# Mutating a minibinder against EsiB

The target is the bacterial secretory immunoglobulin A-binding protein EsiB.

Target sequence: MRNFMRTTLLACVLSLCPVASGSAGPVEDGTLAFVRGDYATALRLLRPLAEQGDAKAQFNLGVMYVRGAGVPRDHVVAHKWLNLAANRYPASEENWRIKTTKLRKVIATLMTPAQIAEAQRLAREWKPKKK

Starting binder sequence: EEEIEERSERIGVDPSIVEALAELIGSEEGEEELEEFLEEQGLSPETLQAVLDIVVEILAAQQLQ

The predicted pose of the binder on its target:
């Protein structure tokens, strides 16, 4: 009996991902698409929001560049988006600001000083697009 | 759900390193421990990239919780 309940619990978790909450917003939909491996959908949803300054979208777009998921891998572009995200999280999400800053530091160890300087320049020159 | 172990074996990385890095990044503490961990492991850039490929998926999935 308990093994059946554990199997049912796993199936419920998988079912919850596509439930009505999947329409909670385009950032959440884009993140879910990334987790599912649908990188084309993830980019389509996340890139416009990242360009508008949404920190979660910027984090996930940065992650996609770390992996080369749907885009060619690019540590410079990834570092830029993670930098922007770290500076735009609301105070209620400081834990994500910290996680994002730590991830950026790890990625920087894969980059040359010139690459880091370029990423910082791109972040400094970046401006949010109009909604 | 795929386990860290299974994904790590498929890519050829040590699952304990993936777990440790994910925990260090996910912690609100241990910024110095993160730097020490990376120095102690001495991972090649290729190995670190493979570890990161898994770690970033873990972090993204955490946003959905």
């Amino acid at each position: 009996m308990r093994n059946f309940m554990r199997t049912t619990l796993l199936a419920c978790v998988l079912s919850l991902c596509p439930v009505a909450s999947g329409s909670a917003g385009p950032v959440e939909d884009g993140t879910l698409a990334f987790v599912r491996g649908d990188y084309a959908t993830a980019l389509r949803l996340l890139r416009p929001l990242a360009e508008q300054g949404d920190a979660k979208a910027q984090f996930n777009l940065g992650v996609m560049y770390v992996r080369g998921a749907g885009v060619p891998r690019d540590h410079v572009v990834a570092h830029k988006w993670l930098n922007l995200a770290a500076n735009r999280y609301p105070a209620s999400e400081e834990n994500w600001r910290i996680k994002t800053t730590k991830l950026r530091k790890v990625i920087a160890t894969l980059m040359t000083p010139a690459q880091i300087a370029e990423a910082q320049r791109l972040a400094r020159e970046w401006k949010p697009k109009k909604k | 759900e795929e386990e860290i172990e299974e994904r790590s074996e498929r890519i050829g990385v040590d699952p304990s390193i993936v777990e440790a890095l994910a925990e260090l990044i996910g912690s609100e503490e241990g910024e110095e421990e993160l730097e020490e961990f990376l120095e102690e492991q001495g991972l090649s850039p290729e190995t670190l990239q493979a570890v990161l490929d898994i770690v970033v998926e873990i972090l993204a999935a955490q946003q959905l919780q």

All structures and binding effects described here come from computation, not measurement.

## Q49→W, V56→L, A60→I

Problem: The starting binder is the first template, meaning the best design so far. How do Q49→W, V56→L and A60→I in its helix 4 fare?

Solution: The mutant underperforms in silico. Binder L56 adds a contact with target V66, and I60 reaches beyond target F34 to F59, N60 and V63. However, tryptophan loses the hydrogen bonds from binder Q49 to target H75 and the V66 backbone. Extra packing may not make up for them.

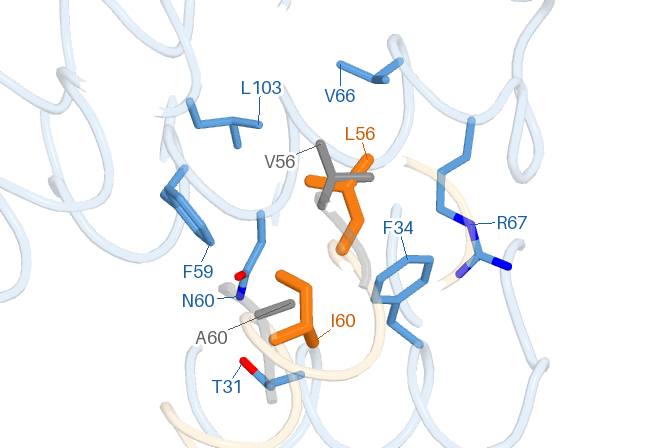
A60→I and V56→L near target F34, F59, V66 and R67, with old side chains gray, new ones orange and target residues blue. These views use one predicted model apiece and draw its polar contacts as dashes; the description keeps to bonds found in a majority of the models.

## P45→Y, L59→W, Q62→V

Problem: What follows from P45→Y, L59→W and Q62→V, all in binder helix 4?

Solution: The calculation strongly disfavors this mutant and cannot place it reliably. In the template, binder L59 rests against target F59, while Q62 meets target W96 and hydrogen-bonds to K99. Bulky aromatics or the missing amide could upset this face, but the cause is unresolved.

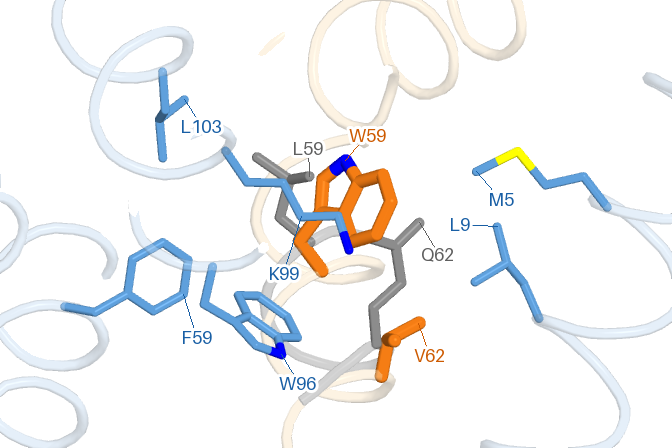
L59→W and Q62→V with target F59, W96 and K99.

## E1→V, L38→S, V56→R

Problem: How does the binder respond to E1→V at its N-terminus, L38→S in helix 3 and V56→R in helix 4?

Solution: It underperforms badly in silico, yielding no trustworthy complex. Binder V56 normally nestles among target V63, R67 and L103. An arginine there would bring bulk and positive charge to a largely nonpolar site beside another arginine, a plausible but unisolated cause.

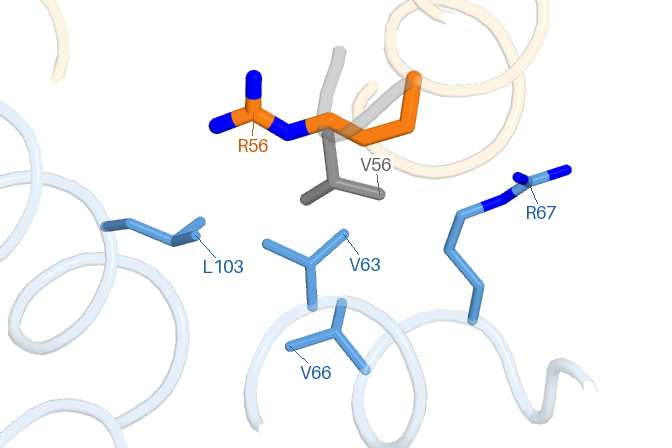
V56→R among target V63, V66, R67 and L103.

## E31→R, L34→N, P45→A

Problem: What is the effect of E31→R and L34→N in binder helix 3, with P45→A in helix 4?

Solution: This mutant is disfavored by the calculation. Binder position 31 loses its salt bridge to target K105, and position 34 no longer lies against target K102 and V106. Position 45 still grazes target L110. Charge reversal and the loss of a hydrophobic side chain probably loosen helix 3 from the target.

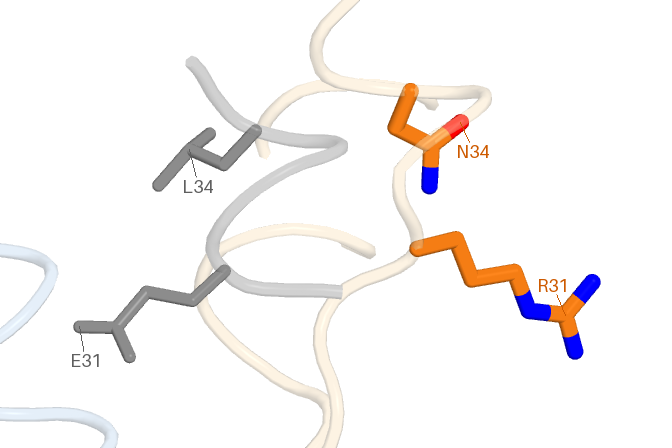
E31→R and L34→N, with the old binder laid onto the new pose and no target residue near enough to draw.

## S27→R, G30→Q, A60→Y

Problem: The binder's loop before helix 3 takes S27→R and G30→Q, and helix 4 takes A60→Y. What happens?

Solution: The mutant underperforms the template in silico. Both loop positions keep their contacts with target K102, and binder Y60 adds target T31, N60 and V63 to F34. These contacts do not explain the decline; crowding by the ring or reduced loop flexibility might.

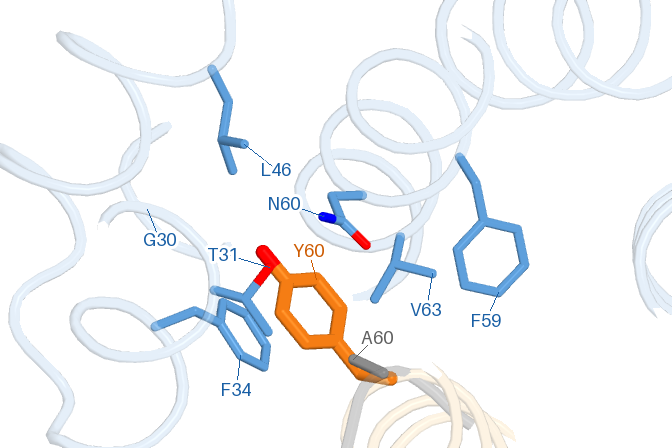
A60→Y beside target T31, F34, N60 and V63.

## E19→R, L21→F, E28→D

Problem: How do E19→R and L21→F in binder helix 2 combine with E28→D in the following loop?

Solution: The calculation disfavors them. Binder F21 meets target V106 more fully than leucine does, but the shorter D28 only brushes target I98, where glutamate packs. Binder position 19 stays off the interface. No single cause stands out.

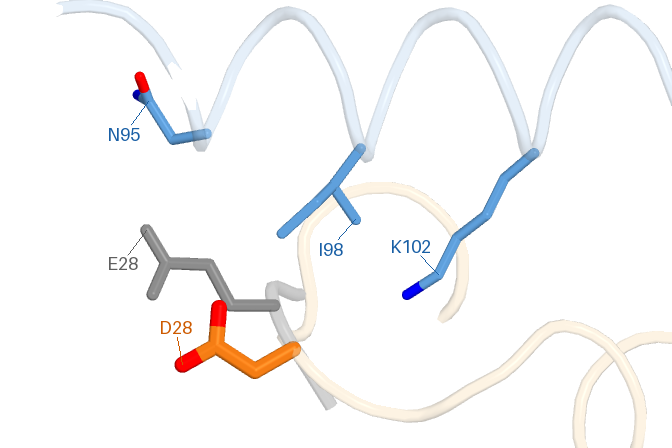
E28→D near target N95, I98 and K102.

## E19→Y, E35→D, E57→D

Problem: What comes of E19→Y, E35→D and E57→D, in binder helices 2, 3 and 4 respectively?

Solution: The mutant outperforms the template in silico, so all three mutations are carried forward. Binder D35 forms a salt bridge with target K105, where glutamate has no lasting contact. Binder D57 packs less against target F34 and R67 but keeps the R67 salt bridge, and Y19 has no steady partner. The new charge pair is a likely contributor, though it is not tested alone.

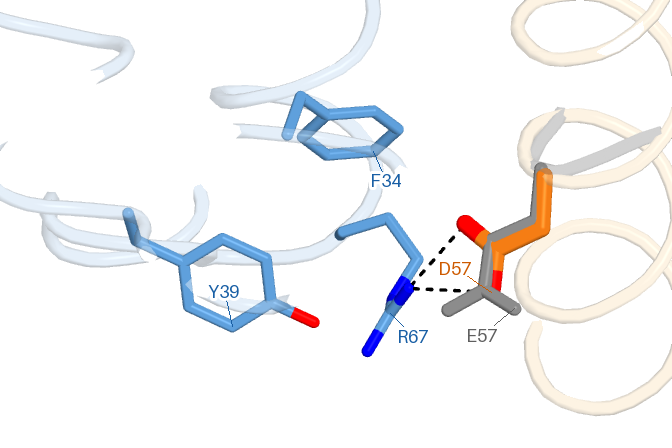
E57→D with target F34, Y39 and R67.

## E31→R, D57→R, Q63→M

Problem: How does the template take E31→R in helix 3, plus D57→R and Q63→M in helix 4?

Solution: The result underperforms in silico. Salt bridges give way to like-charge pairs, with binder R31 near target K105 and binder R57 near target R67. Methionine at 63 still touches target F59 and W96 but drops the hydrogen bond to N60. Repulsion and that missing bond may both matter.

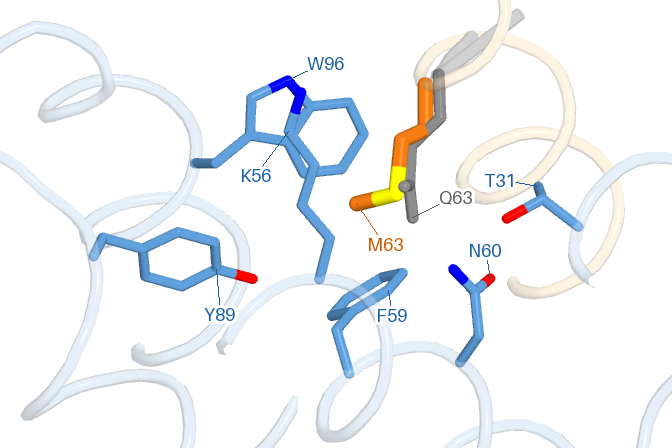
Q63→M near target K56, F59, N60 and W96.

## L24→D, P45→V, L64→N

Problem: What do L24→D in binder helix 2 and P45→V and L64→N in helix 4 do?

Solution: They are heavily disfavored by the calculation. Binder D24 gains a salt bridge to target K102, and V45 settles against target L110. Yet binder N64 loses target T31 and V35, and E31 loses its bridge to target K105. Making two leucines polar may cost more, in the fold or at the interface, than the gains return.

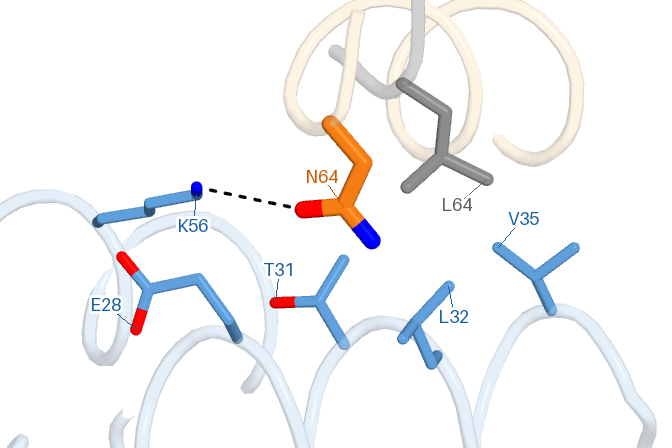
L64→N beside target T31, L32 and V35.

## L34→E, D57→N, Q63→H

Problem: Where do L34→E in helix 3 and D57→N and Q63→H in helix 4 leave the binder?

Solution: It underperforms by a wide margin in silico. Binder E34 puts a charge against nonpolar target V106, and N57 has a hydrogen bond to target R67 in place of a salt bridge. Binder H63 hydrogen-bonds to target Y89 instead of N60, while D35 loses its bridge to target K105. Several costs probably add up.

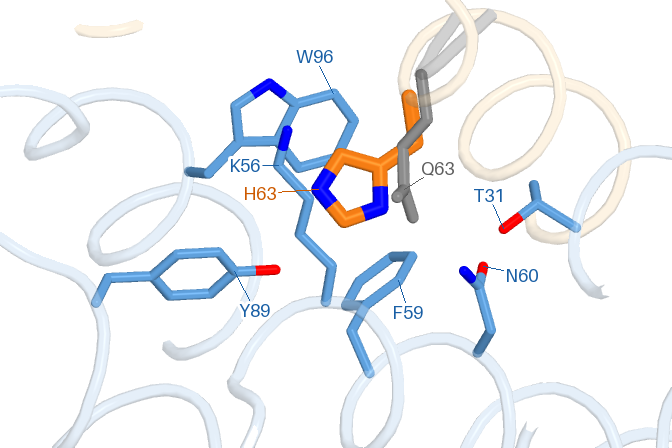
Q63→H among target F59, N60, Y89 and W96.

## D53→E, V56→I, A60→R

Problem: D53→E, V56→I and A60→R each enlarge a side chain in binder helix 4. What is the outcome?

Solution: The calculation sharply disfavors the mutant. Binder E53 stays against target R67 and I56 adds target V66, but R60 brings positive charge close to that same arginine. Binder L59 and Q63 also lose target F59, and the hydrogen bond to target N60 disappears. Bulk and repulsion may displace this end of the helix.

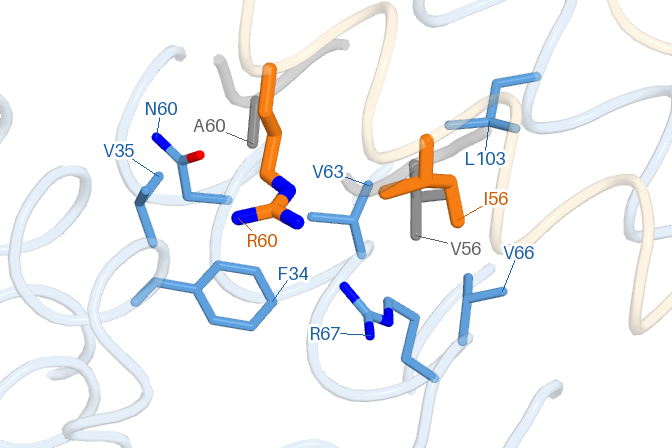
V56→I and A60→R near target F34, V63, V66 and R67.

## P15→V, E29→G, G42→A

Problem: How does the binder fare with P15→V in helix 2 and the loop mutations E29→G and G42→A?

Solution: This mutant is favored by the calculation and becomes the template. Binder G29 keeps the hydrogen bond to target K102, which uses the binder's backbone and needs no side chain. Binder positions 15 and 42 remain off the interface. The contacts leave the gain unexplained, though backbone conformation may play a part.

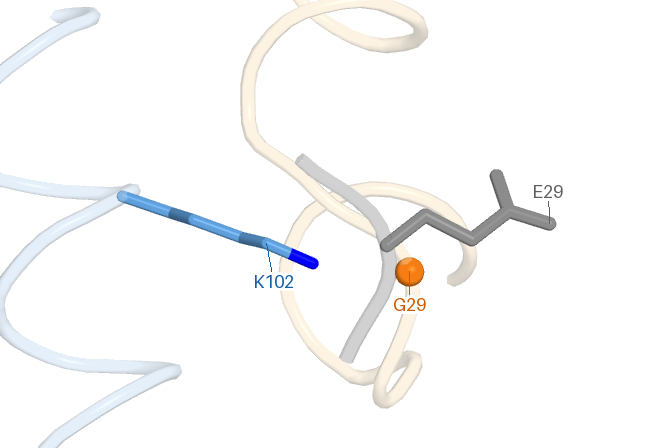
E29→G next to target K102.

## R7→Y, L59→V, Q63→T

Problem: What results from R7→Y in binder helix 1, with L59→V and Q63→T in helix 4?

Solution: In silico, the mutant greatly underperforms. Tyrosine removes a positive charge near target R67, and binder V59 still meets target F59. However, binder T63 lacks the hydrogen bond to target N60, and I25 loses its packing with target K99 and K102. Threonine is polar but may be too short to stand in for glutamine.

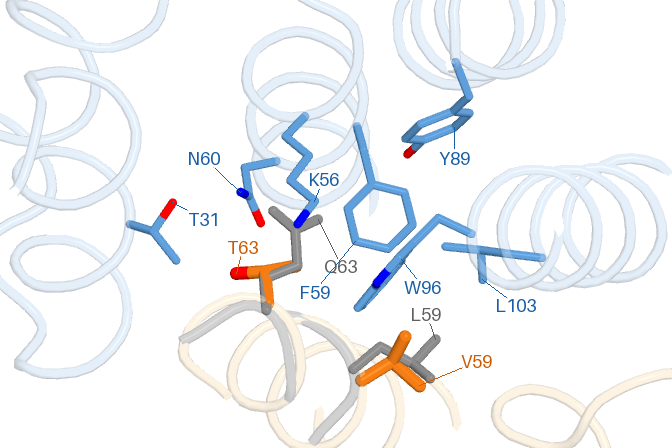
Q63→T and L59→V with target F59, N60 and W96.

## S16→E, E28→D, Q62→M

Problem: Consider S16→E in binder helix 2, E28→D in the next loop and Q62→M in helix 4. How do they compare with the template?

Solution: The mutant is about level in silico, so the template stays. Binder E16 and D28 form salt bridges with target R6 and K99 respectively. Binder M62 keeps target W96 but loses the hydrogen bond to K99, which now bonds to the backbone of binder G26. Gains and losses may cancel.

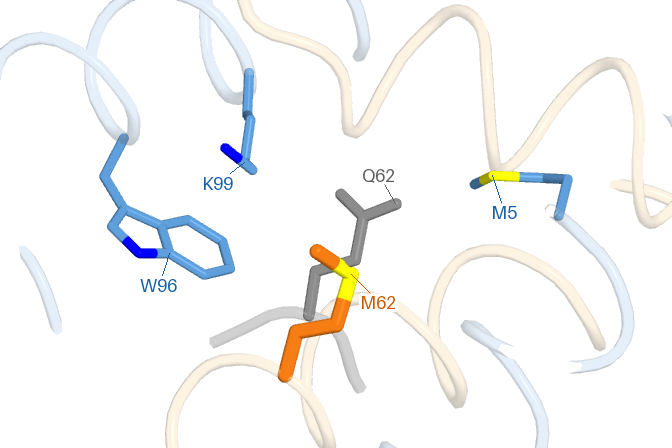
Q62→M near target M5, W96 and K99.

## E2→F, L52→H, A61→V

Problem: What happens with E2→F near the binder's N-terminus and L52→H and A61→V in helix 4?

Solution: The combination is strongly disfavored by the calculation. Binder H52 reaches target V66, L103 and I107 as well as V106, but a polar ring probably suits this hydrophobic patch poorly. Binder Q49 also loses its bond to the target V66 backbone. Binder V61 gains packing with target V13 and V35, while F2 finds no steady partner.

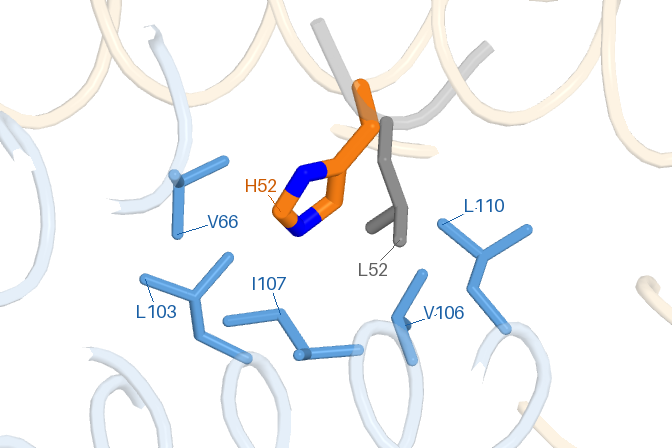
L52→H among target V66, L103, V106 and I107.

## E31→L, L34→F, L52→G

Problem: How do E31→L and L34→F in binder helix 3 fare alongside L52→G in helix 4?

Solution: The mutant underperforms severely in silico, and its position on the target is uncertain. Leucine cannot reproduce the salt bridge from binder E31 to target K105. Two binder leucines that cover target V106 also change, one to a bulkier ring and one to helix-destabilizing glycine. Any of these could contribute.

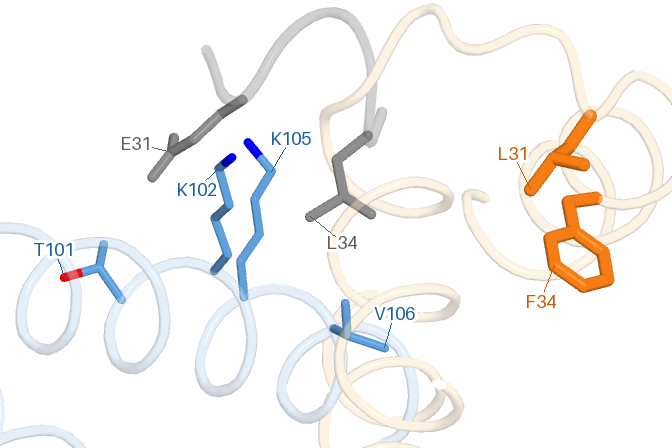
L34→F and E31→L near target K102, K105 and V106, with the mutant laid onto the template's pose.

## I25→W, L34→Q, Q63→M

Problem: What is the effect of I25→W, L34→Q and Q63→M, in binder helices 2, 3 and 4?

Solution: The calculation disfavors them by a large margin. Binder W25 gains target V106 and a hydrogen bond to the K99 backbone, but Q34 loses target V106, and M63 again lacks the bond to target N60. Those losses echo earlier mutants, although the bulk of tryptophan may also count.

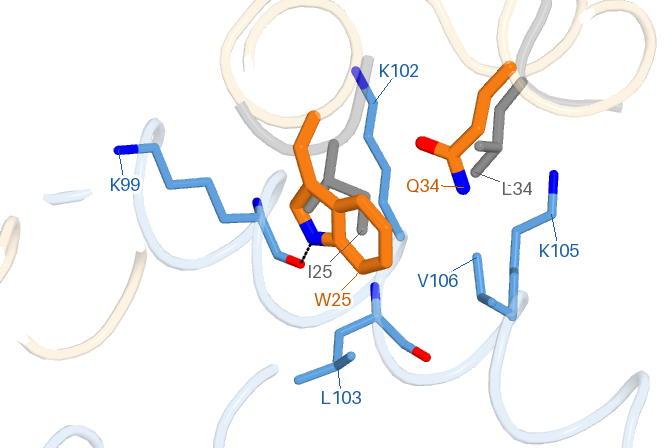
I25→W and L34→Q beside target K99, K102, L103 and V106.

## E3→T, S16→E, S27→G

Problem: What do E3→T near the binder's N-terminus, S16→E in helix 2 and S27→G in the following loop produce?

Solution: The mutant outperforms the template in silico and replaces it. Binder G27 gives up serine's side-chain hydrogen bond to target K102 but keeps the backbone one. Binder I25 and G26 gain backbone bonds to target K102 and K99 respectively, and I25 trades packing with target K99 for V106. Since binder T3 and E16 make no lasting contacts, glycine may help the loop settle, though its effect is not isolated.

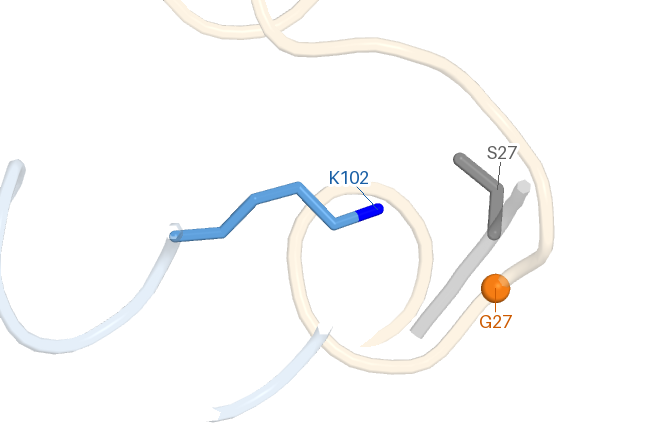
S27→G next to target K102.

## The final design and what EsiB wants

The best design carries E3→T, P15→V, S16→E, E19→Y, S27→G, E29→G, E35→D, G42→A and E57→D. It far outperforms the starting binder in silico, and its interface is predicted with confidence.

Final binder sequence: EETIEERSERIGVDVEIVYALAELIGGEGGEEELDEFLEEQALSPETLQAVLDIVVDILAAQQLQ

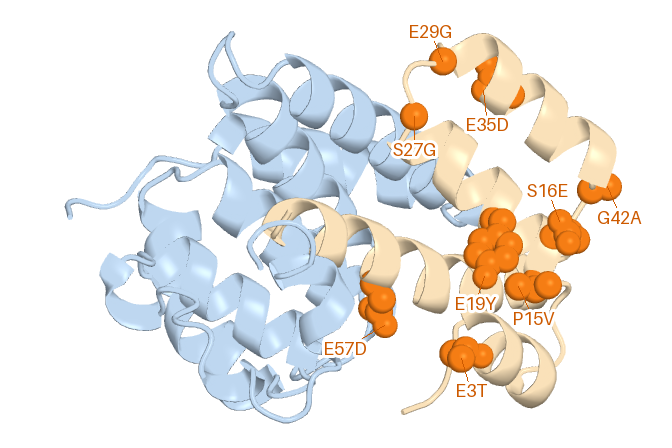
The whole final complex, with the target pale blue, the binder pale orange and side chains that differ from the start as orange spheres.

Because the mutations come in groups, preferences at single positions are inferences. The predictions favor moderately sized aliphatic side chains at binder I25, L34, L48, L52 and V56, covering target V63, L103, V106 and L110. Further along helix 4, they favor keeping binder L59 against target F59, a small A60 against target F34, and L64 against target T31, L32 and V35.

Around this core, they favor acids at binder 31 and 35 for target K105, at 53 for target R73 and at 57 for target R67. Glutamine suits binder 49, which bonds to target H75 and the V66 backbone, and 63, which bonds to target N60. Binder 62 appears more tolerant. Glycine suits binder 27 and 29, where the backbone engages target K102.

The predictions argue against positive charges facing target K105 or R67, polar replacements for the interface leucines, and larger side chains at binder 56 and 60. Added contacts alone do not ensure better predicted binding, especially when existing hydrogen bonds or salt bridges are lost.